Designing an antibody against a STAS domain-containing protein

The target is a STAS domain-containing protein, possibly just one domain of it. Its site is a mostly helical surface, with leucines and a phenylalanine among polar and charged residues, bordered by a short loop.

Target sequence: MTADAGLPILRLGDILISGLLSDLDDTTALRFTDELTTRISDESIRGVILDISRLEIIDSFVARVLMQLAATGRLLGARMIVAGMRPAVAITLSELGLRLTGVQTALNAEQAMELLGWRRPAEAAEEAPHAS

Starting antibody Fv: VH: EVQLQESGPSLVKPSQTLSLTCSVTGDSTKKKFWSWIRKFPGNKLEYMGYISYDGNTLYHPSLKSRISITRDTSKNQHYLQLSSVTTEDTATYYCANLTLSYWGEGTLVTVSA VL: DIVLTQSPATLSVTPGDSVSLSCRASQSAFVYLHWYQQKSHESPRLLIKYVALLESGIPSRFSGSGSGTDFTLSINSVETEDFGMYFCQQTQNFPRTFGGGTKLEIK

In silico complex, binder last:
Amino acid sequence: MTADAGLPILRLGDILISGLLSDLDDTTALRFTDELTTRISDESIRGVILDISRLEIIDSFVARVLMQLAATGRLLGARMIVAGMRPAVAITLSELGLRLTGVQTALNAEQAMELLGWRRPAEAAEEAPHAS
Amino acid sequence: EVQLQESGPSLVKPSQTLSLTCSVTGDSTKKKFWSWIRKFPGNKLEYMGYISYDGNTLYHPSLKSRISITRDTSKNQHYLQLSSVTTEDTATYYCANLTLSYWGEGTLVTVSA
Amino acid sequence: DIVLTQSPATLSVTPGDSVSLSCRASQSAFVYLHWYQQKSHESPRLLIKYVALLESGIPSRFSGSGSGTDFTLSINSVETEDFGMYFCQQTQNFPRTFGGGTKLEIK
């Protein structure tokens, strides 16, 4: 087992999409932060979607890492959208007195994509002038 | 692969403007943020600031009134200007990417009458 | 600003020794603390990110630990190529700041 098994960060146009692993220990959270920050700084990124639908609980360490990541993304000009936050996680953030300043939330990754103005290829093709 | 190279005058007189160029080669990705860092005699490092692909800048507060970082994307170059220099601005100047994982070779600039 | 104080200023060792370099922050840097090496006539080289994450291509004899205000860079069995300056850097708060460095030299 290696600690450098990275989280997949998918790119669609100028949007990055990544889901948090269910086993969020301190090292994994830091590797994720490093990888995402590197991608934002090295690519033309206007938006980042963090799908946290698999995150059942959150501790103060991971919460602080996520808040700093959101602040870093905003500083670098990328919109951060957190998708799929479970009620238990939202309650924990509230109890810790933590606010996701400058971060939008969405019900799921699809809604987050819509908030960033991304359209599915099939929908774009249907709006093209009729060829037949 | 990615290579950064600083160039410019090695000697500048007090009260003049220090002007440096960073040339980027071997970058086939669209790297967005470029930094300037300087190292004073006595091994003190100072992060001076960065420029983004949109031309947005962030400057060290102590330099904000004197510093200008600009870019020319068609030449793959970015520039540092530091006005009203004094002997305390004598340092080796480096350009780097935002995360400081790639550094130029550095260029010593001496400010002396 | 977060002030980083490195100690000792100079550390004289024989190749094969194991050493630890200290970096202390004037206020919490949490885990946003990074380490750089600079050999004579070279540019700084990123060694470790986020306290303990080795940069690609860095030998495993380097390691980092700490959090908050106290951080350590460790070198297990120093090699002759390791002599030079070592700097810590924080990115918790703007402006980003560096420590004053520790010189690792041959005894």

All structures and binding effects here are model predictions, and experiments might show otherwise. Numbering runs sequentially along each chain.

Initially, the light chain covers target L30 to D34 and F61 to Q68, while the heavy chain meets target S41, S44, L75 and L76. Each variant is made from, and compared with, the best design so far, called the incumbent.

1. Would heavy-chain K30S+K32R+F33A with light-chain Y32F tighten or loosen the grip on the target? Result: Neither, the model suggests, and the incumbent stays. Heavy-chain R32 meets target D42, where the lysine touched S44. Heavy-chain A33 gives up the ring's contacts with target S41 and L76 but takes over its neighbour's backbone hydrogen bond to S41. Light-chain F32 still touches target Q68, which gains a hydrogen bond from the light-chain T91 backbone. Gains and losses may cancel.

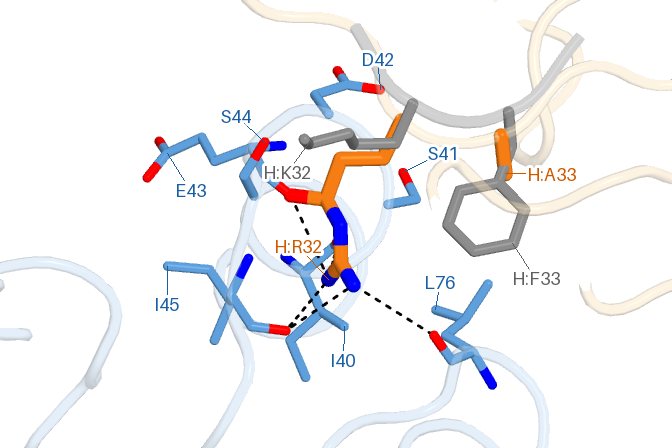
Heavy-chain K32R+F33A near target S41, D42, S44 and L76, with old side chains gray, new ones orange and target residues blue. Throughout, dashed lines are the polar contacts of just the one model drawn; the description keeps to bonds found in a majority of the models.

2. In which direction does heavy-chain F33Q+L98I with light-chain Y50E+L53M push binding? Result: Steeply downward, by prediction. The original heavy-chain pair rests against target S41 and L76, and the light-chain pair against target L30, R31, T33 and D34. The variant cannot be placed reliably. Glutamate near acidic D34 may be unfavorable, but no single mutation can be blamed.

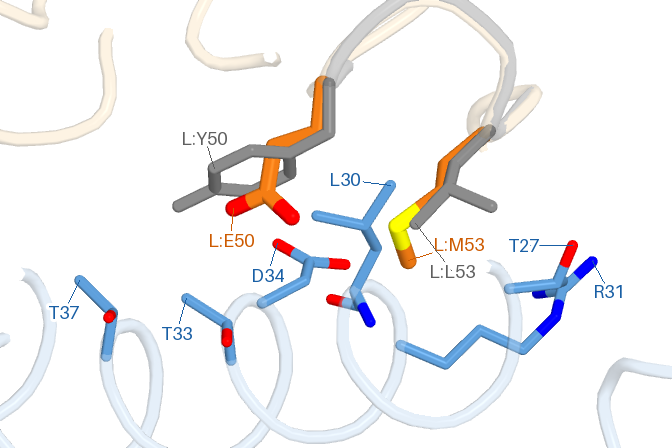
Light-chain Y50E+L53M, laid onto the earlier design's pose, near target L30, R31, T33 and D34.

3. Does light-chain L53F confer improved recognition of the target? Result: No, predicted recognition worsens greatly. This CDR-L2 leucine lies against target L30 and R31, and with phenylalanine the model finds no dependable binding arrangement. Both residues are hydrophobic, so the ring's size or shape may be the problem.

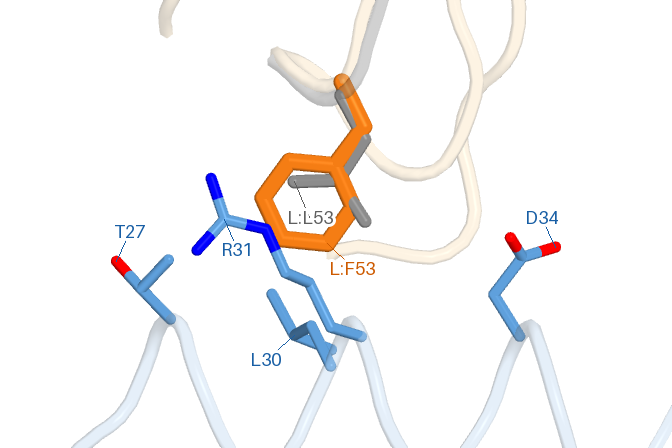
Light-chain L53F beside target T27, L30, R31 and D34.

4. Would light-chain Y50I tighten or loosen the grip? Result: Loosen it considerably, in the model. The CDR-L2 tyrosine spans target L30, T33 and D34, whereas the variant's placement is uncertain. A short, branched side chain probably cannot cover this turn of helix as a broad ring does.

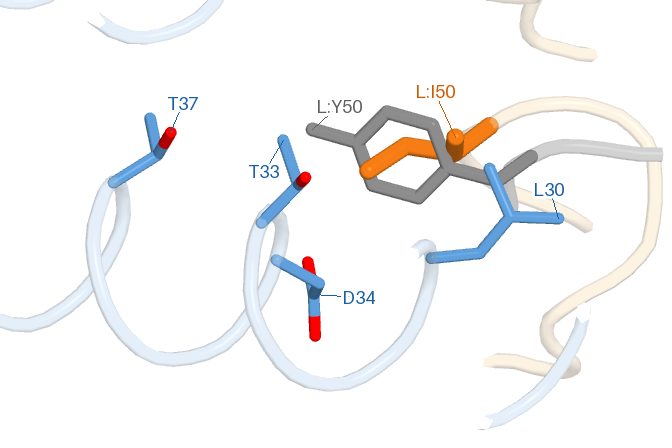
Light-chain Y50I beside target L30, T33, D34 and T37.

5. In which direction does light-chain F30Y push binding? Result: Sharply downward, as computed. The CDR-L1 phenylalanine sits against target F61, R64 and V65. Tyrosine adds only a hydroxyl, yet no trustworthy complex emerges. That polar group may be costly to bury, or too bulky, in this largely hydrophobic patch.

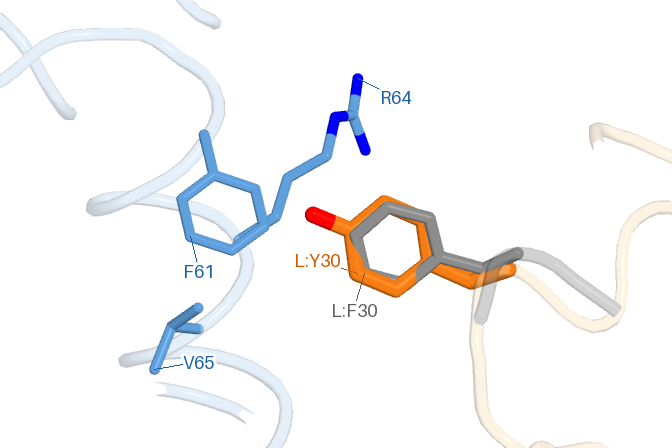
Light-chain F30Y beside target F61, R64 and V65.

6. Does heavy-chain S52N confer improved recognition? Result: Yes, predicted recognition improves, and this variant becomes the incumbent. Neither serine nor asparagine at this CDR-H2 position keeps a consistent contact with the target, so the contacts do not explain the gain.

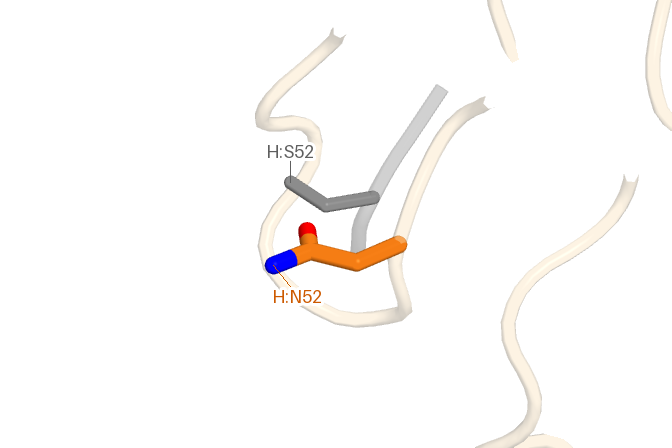
Heavy-chain S52N, with no target residue close enough to draw.

7. Would heavy-chain F33S tighten or loosen the grip? Result: Neither, by prediction, so phenylalanine stays. In the incumbent, this CDR-H1 residue touches target S41 and L76 and shares a backbone hydrogen bond with S41. Serine only grazes S41. Heavy-chain Y53 gains contact with target I45, while heavy-chain K31 loses target S44. The ring seems dispensable, perhaps because nearby contacts adjust.

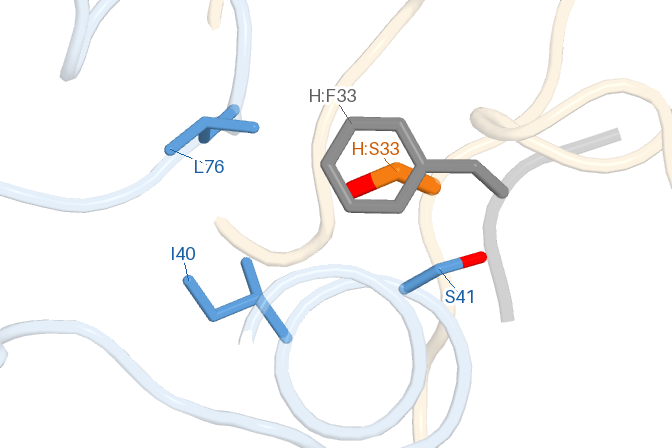
Heavy-chain F33S beside target I40, S41 and L76.

8. In which direction does heavy-chain Y53G push binding? Result: Nowhere; predicted binding stays about level, and the incumbent holds. The CDR-H2 tyrosine leans on target loop residue S44, while glycine makes no lasting contact. This suggests that the ring contributes little.

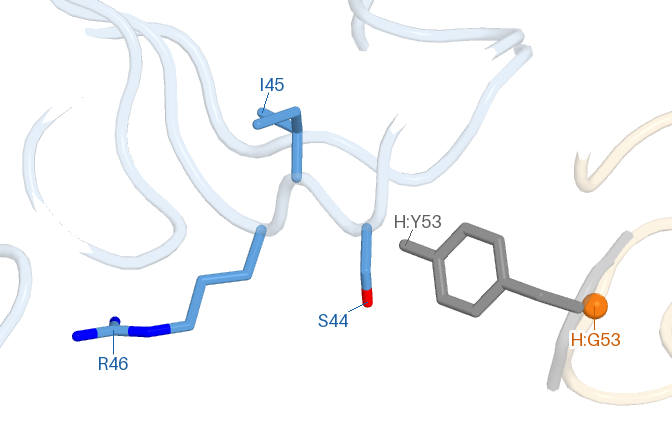
Heavy-chain Y53G beside target S44, I45 and R46.

9. Does light-chain T91S confer improved recognition? Result: No; modelled recognition is essentially unaffected, and threonine stays. Both residues merely brush target Q68 from CDR-L3, so threonine's extra methyl group appears unimportant.

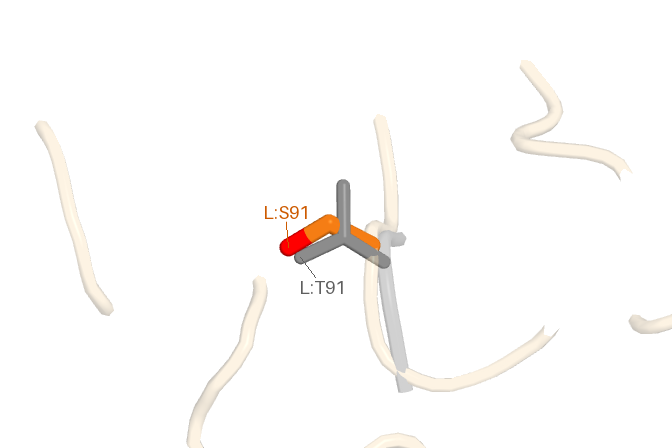
Light-chain T91S, with no target residue close enough to draw.

10. Would light-chain Y50L tighten or loosen the grip? Result: Loosen it, the model predicts. Leucine reaches target L30, T33 and D34 just as tyrosine does, so lost partners do not explain the drop. Taken with the isoleucine variant, this suggests that hydrophobicity alone is insufficient and that the flat ring or its hydroxyl matters.

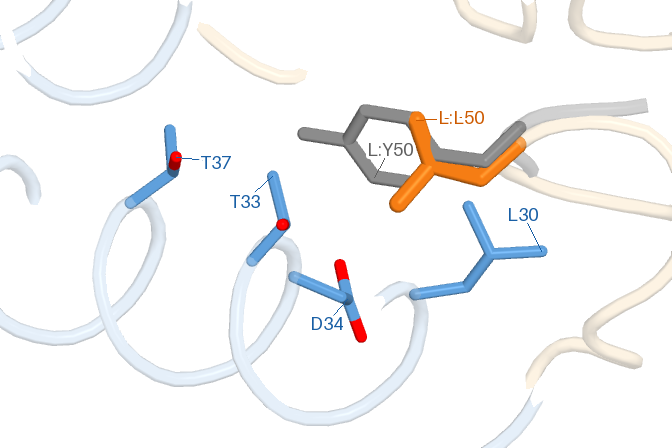
Light-chain Y50L beside target L30, T33, D34 and T37.

11. In which direction does heavy-chain Y53F+L98E with light-chain F30W+L53V push binding? Result: Far downward, by prediction. The original residues touch target S44, the S41 and L76 pair, the F61 patch, and the L30 and R31 pair, respectively. The variant has no reliable placement. A charge beside target L76, a larger ring at F61 or a shorter reach toward L30 could each hurt, but their effects cannot be separated.

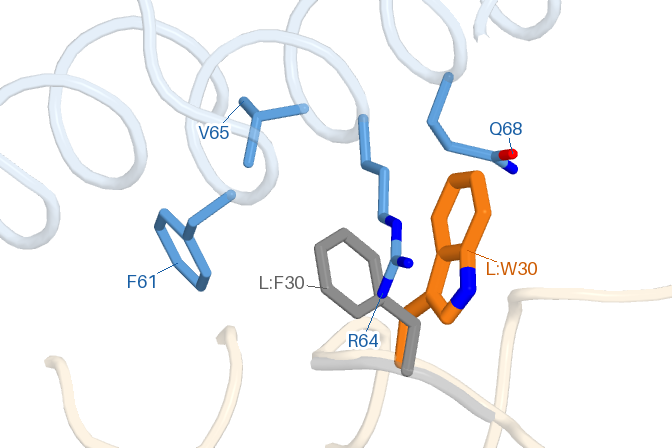
Light-chain F30W, laid onto the earlier design's pose, near target F61, R64, V65 and Q68.

12. Does heavy-chain K30T+K31R+K32R+Y53H confer improved recognition? Result: Yes, computed recognition improves, and all four mutations join the incumbent. Heavy-chain R31 keeps lysine's contact with target S44 and adds a backbone hydrogen bond to it. Heavy-chain R32 and H53 preserve contacts with target D42 and S44, respectively, while position 30 has no stable contact before or after. The new bond may help, and arginine suits acidic D42, but no mutation can be credited alone.

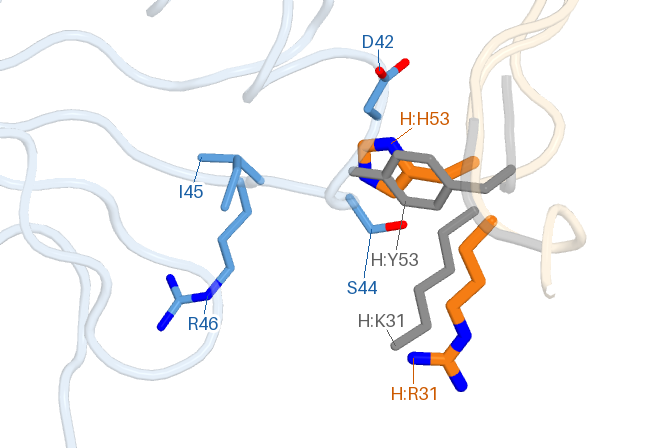
Heavy-chain K31R+Y53H near target D42, S44, I45 and R46.

13. Would light-chain L53Q tighten or loosen the grip? Result: Loosen it greatly, in the model. Leucine's close fit against target L30 and R31 gives way to glancing contacts with T27, L30, R31 and D34. Heavy-chain Y50 also loses contact with target L76. A polar amide is probably a poor partner for the target's nonpolar L30.

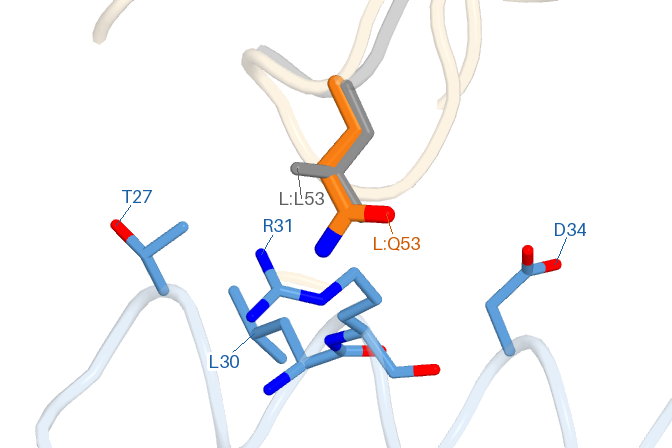
Light-chain L53Q beside target T27, L30, R31 and D34.

14. In which direction does light-chain A52I push binding? Result: Upward, by prediction, making this the incumbent. The CDR-L2 alanine has no sustained target contact, whereas isoleucine reaches target L30. Light-chain Y32 also gains contact with target T33. The larger hydrophobic side chain plausibly extends the cover that light-chain Y50 and L53 give this helix.

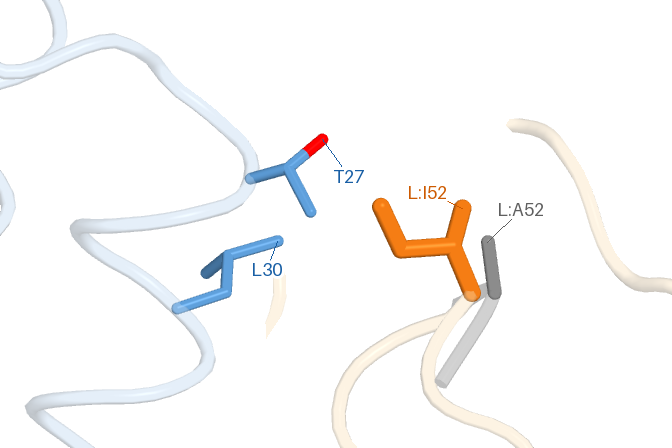
Light-chain A52I beside target T27 and L30.

The best design overall carries heavy-chain K30T+K31R+K32R+S52N+Y53H and light-chain A52I. It is predicted to bind far better than the start, with moderate confidence in the modelled interface.

Final sequence: VH: EVQLQESGPSLVKPSQTLSLTCSVTGDSTTRRFWSWIRKFPGNKLEYMGYINHDGNTLYHPSLKSRISITRDTSKNQHYLQLSSVTTEDTATYYCANLTLSYWGEGTLVTVSA VL: DIVLTQSPATLSVTPGDSVSLSCRASQSAFVYLHWYQQKSHESPRLLIKYVILLESGIPSRFSGSGSGTDFTLSINSVETEDFGMYFCQQTQNFPRTFGGGTKLEIK

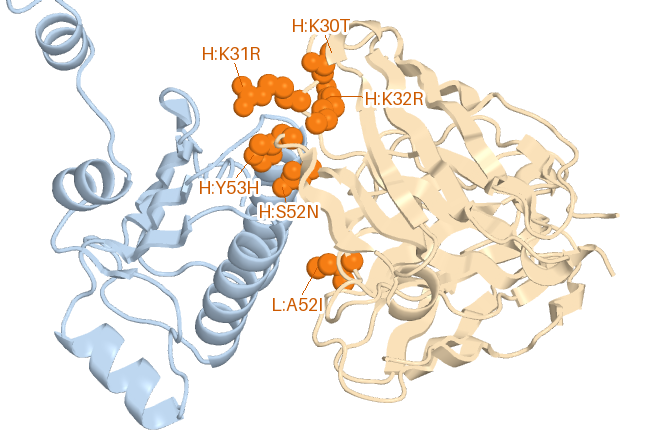
The whole final complex, with the target pale blue, the binder pale orange and side chains that differ from the start as orange spheres.

The predictions favor closely fitted hydrophobic cover of the target's helices. Around target L30, that means light-chain tyrosine at 50, isoleucine at 52 and leucine at 53. At target F61, R64 and V65, it means light-chain phenylalanine at 30. Light-chain K49 forms a salt bridge with target D34, and heavy-chain L98 contacts target S41 and L76, though neither is tested alone.

Near target D42 and S44, the predictions favor heavy-chain T30, R31, R32 and H53 as a set, with R32 forming a salt bridge to D42 in the final model. Heavy-chain N52 is also favored, for unclear reasons. Heavy-chain positions 33 and 53 and light-chain 91 tolerate smaller residues. The changes to avoid are isoleucine or leucine at light-chain 50, phenylalanine or glutamine at light-chain 53, and even an added hydroxyl at light-chain 30.